# Side-chain replacements in a minibinder against a bacterial CBS domain-containing protein

The target is a bacterial CBS domain-containing protein.

Target sequence: MTKVERWMTKSPVTIEEDATIIEAIHLMKEKKVRRLPVMRKGKFVGLITDRMIKEYTPSKATSLDTWEVHYILSKTPVKEAMNPKPYTVTPDRDLIDAAQLIHDNKLYGLCVVDVKGDLVGILTTTNILEALIAICKNPQACQQ

Starting binder sequence: SFERELDRVFAKFGEARRPLRRLYELLVEDGIYSPREGFELFSRMNEDEAAALFRQYLREKARRQ

The two are predicted to dock like this:
Amino acid sequence: MTKVERWMTKSPVTIEEDATIIEAIHLMKEKKVRRLPVMRKGKFVGLITDRMIKEYTPSKATSLDTWEVHYILSKTPVKEAMNPKPYTVTPDRDLIDAAQLIHDNKLYGLCVVDVKGDLVGILTTTNILEALIAICKNPQACQQ
Amino acid sequence: SFERELDRVFAKFGEARRPLRRLYELLVEDGIYSPREGFELFSRMNEDEAAALFRQYLREKARRQ
Repeated sequence: MTKVERWMTKSPVTIEEDATIIEAIHLMKEKKVRRLPVMRKGKFVGLITDRMIKEYTPSKATSLDTWEVHYILSKTPVKEAMNPKPYTVTPDRDLIDAAQLIHDNKLYGLCVVDVKGDLVGILTTTNILEALIAICKNPQACQQ
Repeated sequence: SFERELDRVFAKFGEARRPLRRLYELLVEDGIYSPREGFELFSRMNEDEAAALFRQYLREKARRQ
């Protein structure tokens, strides 16, 4: 069975826990990623996503205006907004099991963490789609 | 437990709860209110009052720069 480590993004783009949410937004745009593993001096400590950042950008129905929200984003460290206990998988986990975990928990991806607790990659729904396409180019594997 | 009390106070602000919670922390960090003073103040405020306080805070910050 194909494994997470074959299809994961190795050396994922990360952000330090003391970086601001504004910096996270800029990095996500620059690197074209929707989530960033959060690090503290080389240690994996959490995950921040574009959805979580949206919790700091309320709709126009609130009393807060754009400048007030922008100020808060510039003064909020990532560690205050992040999920400190995101779902993870090991690199040797079967890809289908990781895909099931993403599906069952309505995720967009998983941090890949080895048995030592070190971040070794990120597995996204795009990676899983790429795996499906590659596997199904072998007609015997698809058997359809 | 104090964190749980804060969570309860800020829940009333709905979508604005995260940015207003952060405003509270900035007011405390800047020494404008003690943690307890800020807690009691935000407990009594509605969202419009909290937004007005936010605008005052930002005006004060702009004046100092």

All structures and binding effects described here come from computation, and none has been measured.

## Round 1: E15P, P19I and D48E

With E15P, P19I and D48E in place, the binder is predicted to engage the target better than the starting design does. In a binder loop, P15 gives up hydrogen bonds to target S59 and rests against P58 and A61. On helix 2, I19 keeps target L64 and I72 and trades P58 for T57 and V69. On helix 4, E48 only grazes target S63, where D48 made a hydrogen bond, and binder R18 loses its salt bridge to target E55.

Better nonpolar packing may outweigh these polar losses, though no single replacement can be credited. This variant becomes the parent sequence, on which new rounds build until something improves on it.

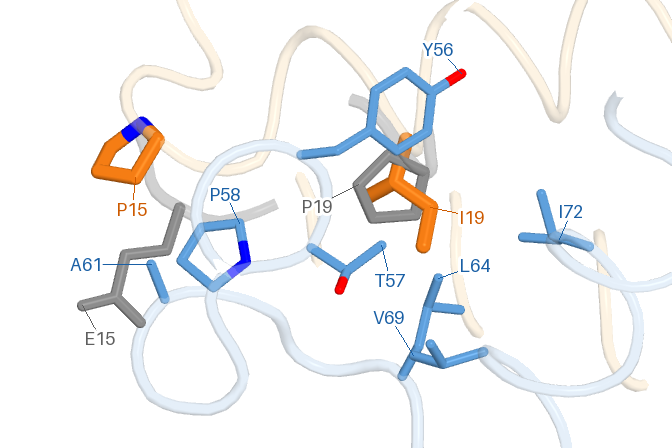
P19I and E15P near target T57, P58, A61, L64, V69 and I72, with old side chains gray, new ones orange and target residues blue. Each close-up shows one of several predicted models, with close polar atoms joined by dashes; a bond that most other predictions lack is treated as absent in the text.

## Round 2: A16S, F54W and L58K

Judged against the parent sequence, the A16S, F54W and L58K variant has a looser predicted hold on the target. In the parent, binder A16 brushes target A61 and T62, F54 lies against target E68, Y71 and I72, and L58 also meets Y71. The variant cannot be placed reliably, so crowding by tryptophan or a poorly accommodated lysine charge are only possibilities.

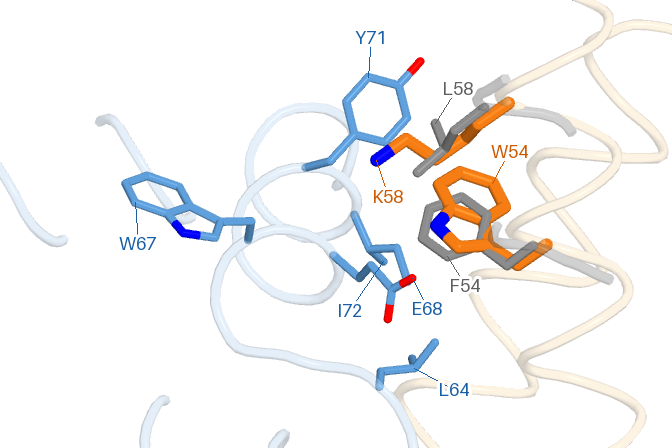
F54W and L58K beside target L64, W67, E68, Y71 and I72.

## Round 3: R22W, E47S and L58V

Predicted affinity after R22W, E47S and L58V is sharply reduced. The parent's R22 hydrogen-bonds to target T76 and the K75 backbone, while its E47 bonds to the target loop at T62 and S63. Tryptophan lacks arginine's flexible array of donors, and serine lacks glutamate's reach. Either could matter, but no dependable structure emerges to show it.

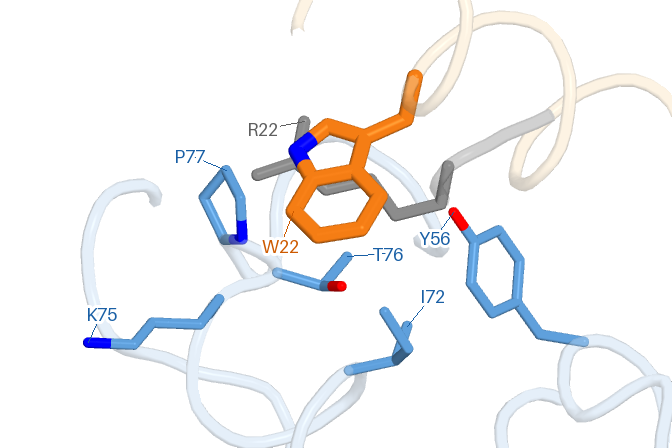
R22W among target Y56, I72, K75, T76 and P77.

## Round 4: L26Q, A51K and F54R

The combination of L26Q, A51K and F54R is worth a look because it greatly impairs predicted binding. In the parent, L26 touches target I72 and K75, A51 meets target S63, and F54 covers target E68, Y71 and I72. Turning these nonpolar side chains polar or charged plausibly spoils the packing, although the variant's position is uncertain.

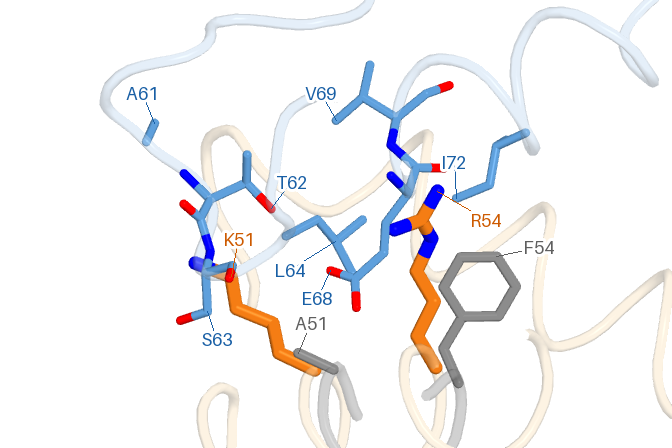
F54R and A51K, with the variant overlaid on the parent's pose, near target S63, L64, E68 and I72.

## Round 5: A11R and A51V

Against the target, the A11R and A51V form is predicted to perform better than the parent sequence. Binder position 11, on helix 1, makes no lasting contact before or after. Position 51 shifts from target S63 to L64, a good partner for valine's branched hydrocarbon. Binder F54 also gains L64, and A16 settles against target A61. Valine is the likelier contributor, though it is not tested alone. Both replacements join the parent sequence.

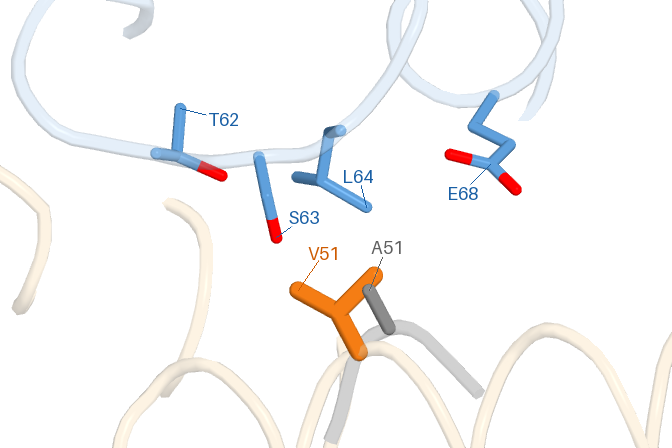
A51V beside target T62, S63, L64 and E68.

## Round 6: R18W, Q56E and L58R

With R18W, Q56E and L58R in place, modelled engagement is far worse than with the parent sequence. Beforehand, binder R18 leans on target Y56 and hydrogen-bonds to the E80 backbone, L58 contacts target W67 and Y71, and Q56 has no stable partner. The variant yields no trustworthy arrangement, leaving the responsible change unclear.

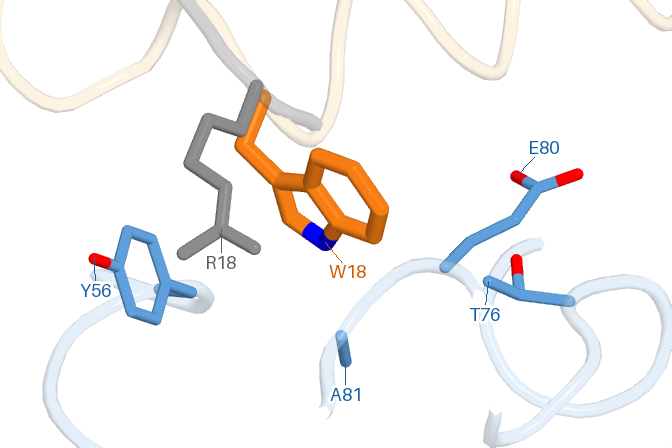
R18W near target Y56, T76, E80 and A81.

## Round 7: R18K and E47P

Compared with the parent sequence, the R18K and E47P variant has a looser computed hold. Binder K18 still meets target Y56 but drops the hydrogen bond to the E80 backbone. P47 loses the glutamate's contacts with target T62 and S63, consistent with a side chain that cannot hydrogen-bond. Either loss could explain the decline.

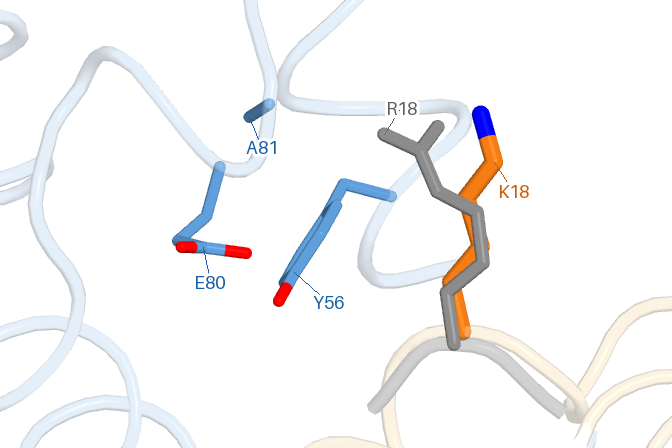
R18K beside target Y56, E80 and A81.

## Round 8: R4E and L58R

Expected affinity after R4E and L58R is much reduced. Binder position 4 has no persistent target contact in either form. R58 retains target Y71 but loses W67, and binder Y57 loses its hydrogen bond to Y71. This aromatic patch may prefer leucine to a charged group, although an indirect effect of the charge reversal at position 4 cannot be excluded.

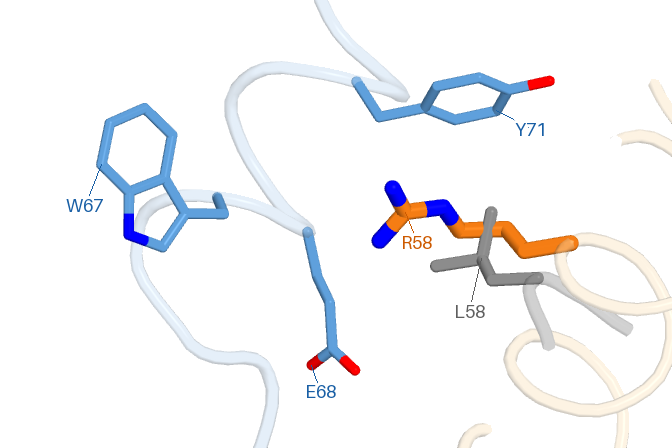
L58R next to target W67, E68 and Y71.

## Round 9: V9L, R18W and A50V

The set V9L, R18W and A50V merits attention because it improves predicted binding. Binder W18 gives up the bond to the target E80 backbone, keeps Y56, and spreads across target I21, L73, T76 and A81. Binder L23 gains target I72, while I19 loses target T57 and V69 and Y57 loses its bond to target Y71. Neither L9 nor V50 steadily touches the target.

The broad indole ring on a mostly nonpolar patch is the likeliest explanation, which suggests that the loss in round 6 arose from the accompanying replacements. All three changes enter the parent sequence.

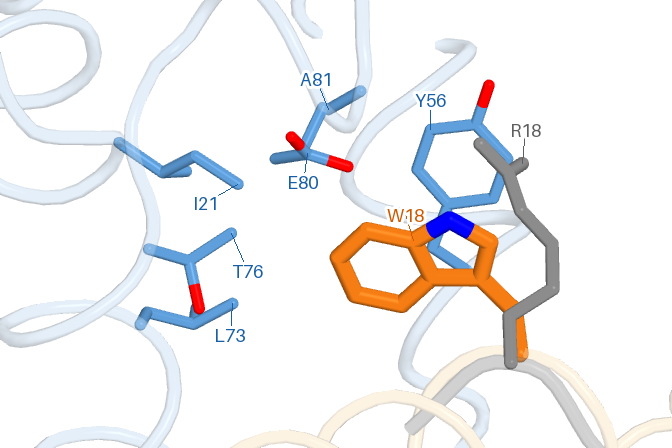
R18W among target I21, Y56, L73, T76, E80 and A81.

## Round 10: R22T, V51D and L58R

Against the target, the R22T, V51D and L58R form is predicted to perform far worse than the parent sequence. No reliable complex results, so the parent's contacts are the only guide. Threonine is probably too short for R22's bonds to target K75 and T76, aspartate puts charge where valine met target L64, and arginine does likewise beside target Y71.

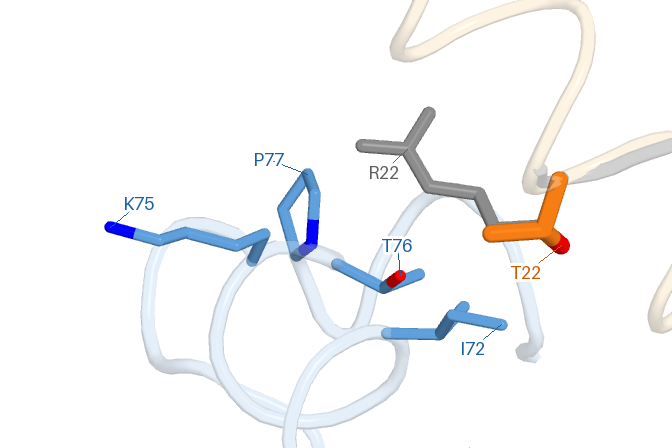
R22T, with the variant superimposed on the parent's pose, near target I72, K75, T76 and P77.

## Round 11: E3R, E47S and L58R

Carrying E3R, E47S and L58R, the binder is expected to engage the target much less well than the parent sequence. Binder position 3 remains without a regular partner, and R58 still meets target Y71. The short S47 loses glutamate's hydrogen bonds to target T62 and S63. Binder W18 also loses target I21, L73 and T76, suggesting that the disturbance spreads across the interface.

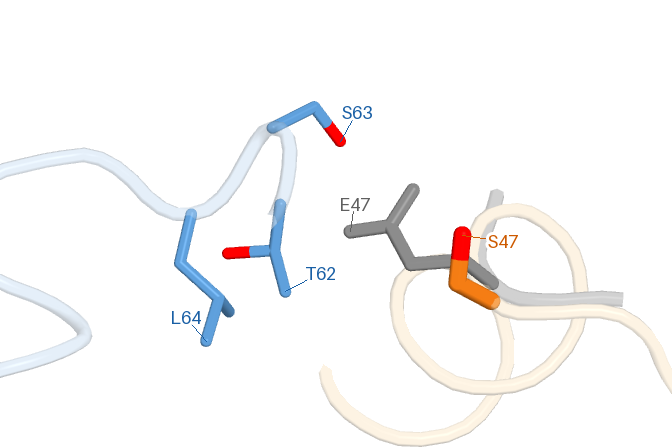
E47S beside target T62, S63 and L64.

## Round 12: S1N, A16Y and V51I

Judged against the parent sequence, the S1N, A16Y and V51I variant has a far looser predicted hold. In the parent, S1 makes no consistent contact, A16 sits against target A61, and V51 against target L64. Larger side chains, especially tyrosine, may not fit so near the target, but the variant's placement is too uncertain to confirm a clash.

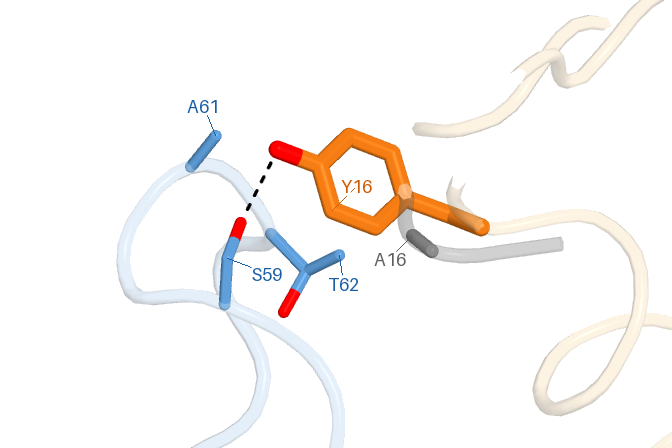
A16Y near target S59, A61 and T62.

## Round 13: E47S and L58R

Computed affinity after E47S and L58R falls steeply. Binder S47 only skims target A61 and T62, with glutamate's hydrogen bonds gone, while R58 stays on target Y71. Binder W18 again loses target I21, L73 and T76. The loss in round 11 therefore does not require E3R, though the shares of the other two replacements remain unresolved.

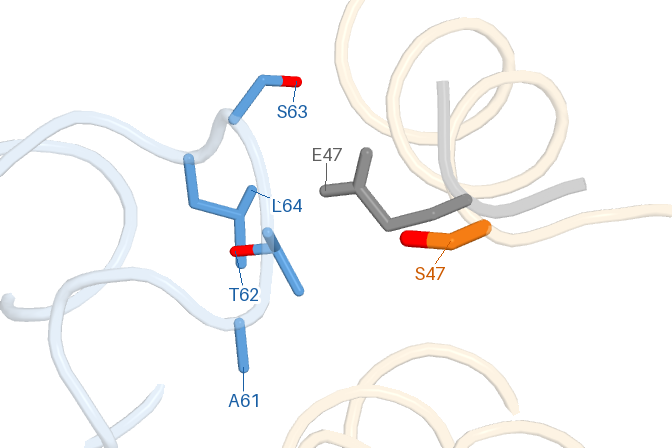
E47S alongside target A61, T62, S63 and L64.

## Round 14: G38A and A52K

The pair G38A and A52K is worth examining because it severely impairs modelled binding. Neither G38, on binder helix 3, nor A52, on helix 4, has a lasting target contact in the parent, and the variant has no well-defined placement. The contacts do not explain this result.

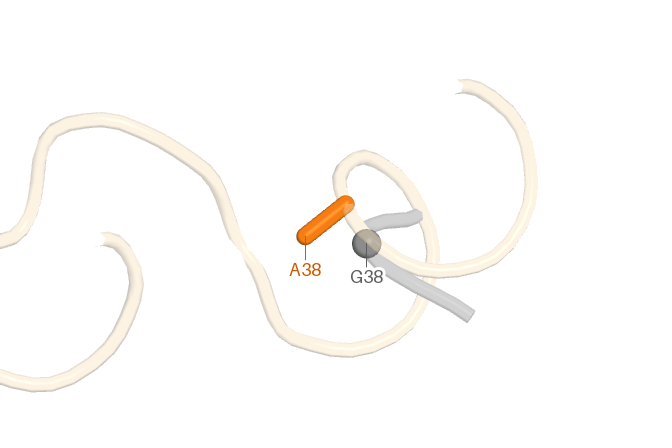
G38A, with no target residue near enough to be drawn.

## Round 15: R22K, E47D and R55F

Against the target, the R22K, E47D and R55F form is expected to fare far worse than the parent sequence. The parent's R55 forms a salt bridge with target E68 and a hydrogen bond to the S63 backbone, neither of which a phenylalanine side chain can supply. The other replacements preserve charge but alter reach and bonding geometry. Without a credible model of the complex, all three remain suspects.

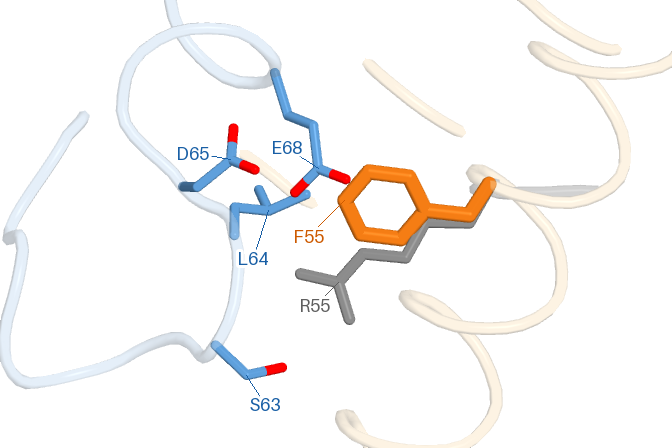
R55F, with the variant overlaid on the parent's pose, near target S63, L64, D65 and E68.

## Round 16: R22I, F54M and R55E

With R22I, F54M and R55E in place, predicted engagement is far worse than with the parent sequence. The binder adopts a different pose: I22 meets target L129, M54 meets target L129 and I133, and binder E55 finds no steady partner. Losing arginine's hydrogen bonds and the aromatic ring, while placing a negative charge opposite target E68, plausibly makes the original site unfavorable.

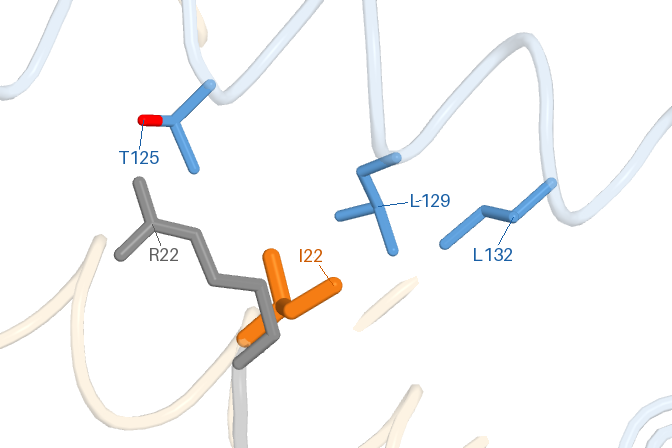
R22I, with the parent binder laid onto the new pose, near target T125, L129 and L132.

## Round 17: A16D and R22P

Relative to the parent sequence, the A16D and R22P variant has a much looser modelled hold. Aspartate introduces charge where alanine touched target A61. Proline cannot make R22's bonds to target K75 and T76, and may distort binder helix 2. These are inferences, since the variant's binding mode is unresolved.

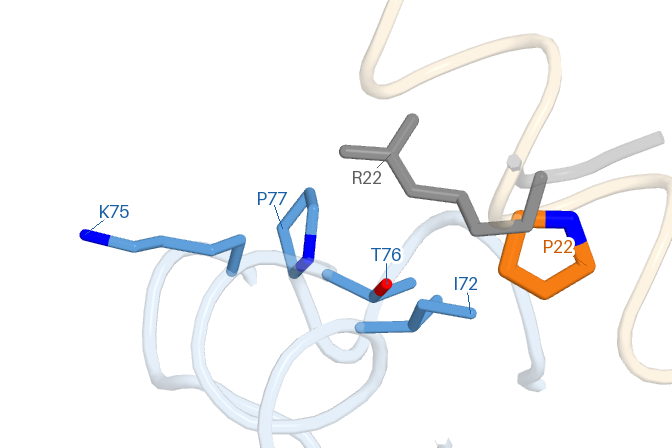
R22P beside target I72, K75, T76 and P77.

## Round 18: R22V, E47D and R55Q

Predicted affinity after R22V, E47D and R55Q is greatly reduced. Valine has no side-chain donor for target K75 or T76, aspartate may fall short of target T62 and S63, and glutamine cannot form a salt bridge with target E68. No dependable structure is available to distinguish these explanations, and the parent sequence stands.

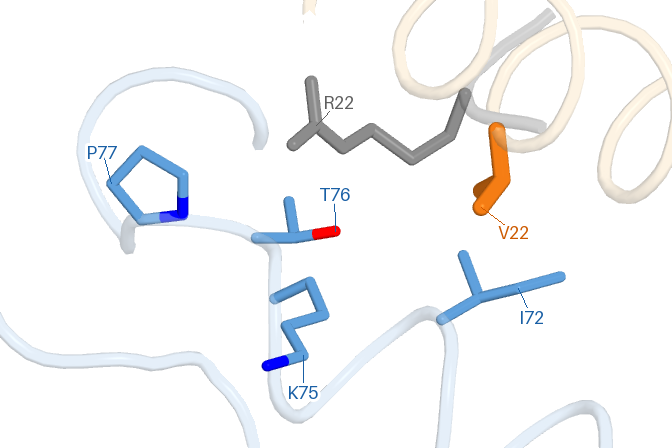
R22V, with the variant superimposed on the parent's pose, near target I72, K75, T76 and P77.

## The resulting design and what the predictions favor

The best design comes from round 9 and carries V9L, A11R, E15P, R18W, P19I, D48E, A50V and A51V. It is predicted to bind far better than the starting design, with a confidently modelled interface.

Final binder sequence: SFERELDRLFRKFGPARWILRRLYELLVEDGIYSPREGFELFSRMNEEEVVALFRQYLREKARRQ

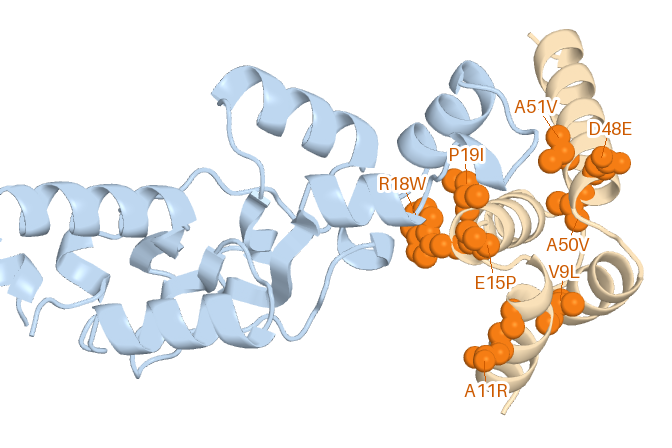
The whole final complex, with the target pale blue, the binder pale orange and side chains that differ from the start as orange spheres.

The predictions favor a nonpolar face on binder helices 2 and 4. On helix 2, this means a large aromatic at position 18 for the patch around target Y56 and L73, and aliphatic side chains at 19, 23 and 26 around target I72. On helix 4, it means valine at 51 for target L64, phenylalanine at 54 spanning target L64, E68, Y71 and I72, and Y57 and L58 against target Y71. The binder's compact P15 and A16 sit against target A61.

They also favor retaining long polar side chains on the binder: R22 for target K75 and T76, E47 for target T62 and S63, and R55 for target E68 and the S63 backbone. Every variant that replaces one of these is predicted to bind worse.

The changes to avoid, on these predictions, are shortening those polar side chains, putting charge at binder positions 51, 54 or 58, and adding bulk or charge at 16. Because the replacements are tested in groups, each preference is an inference from combinations.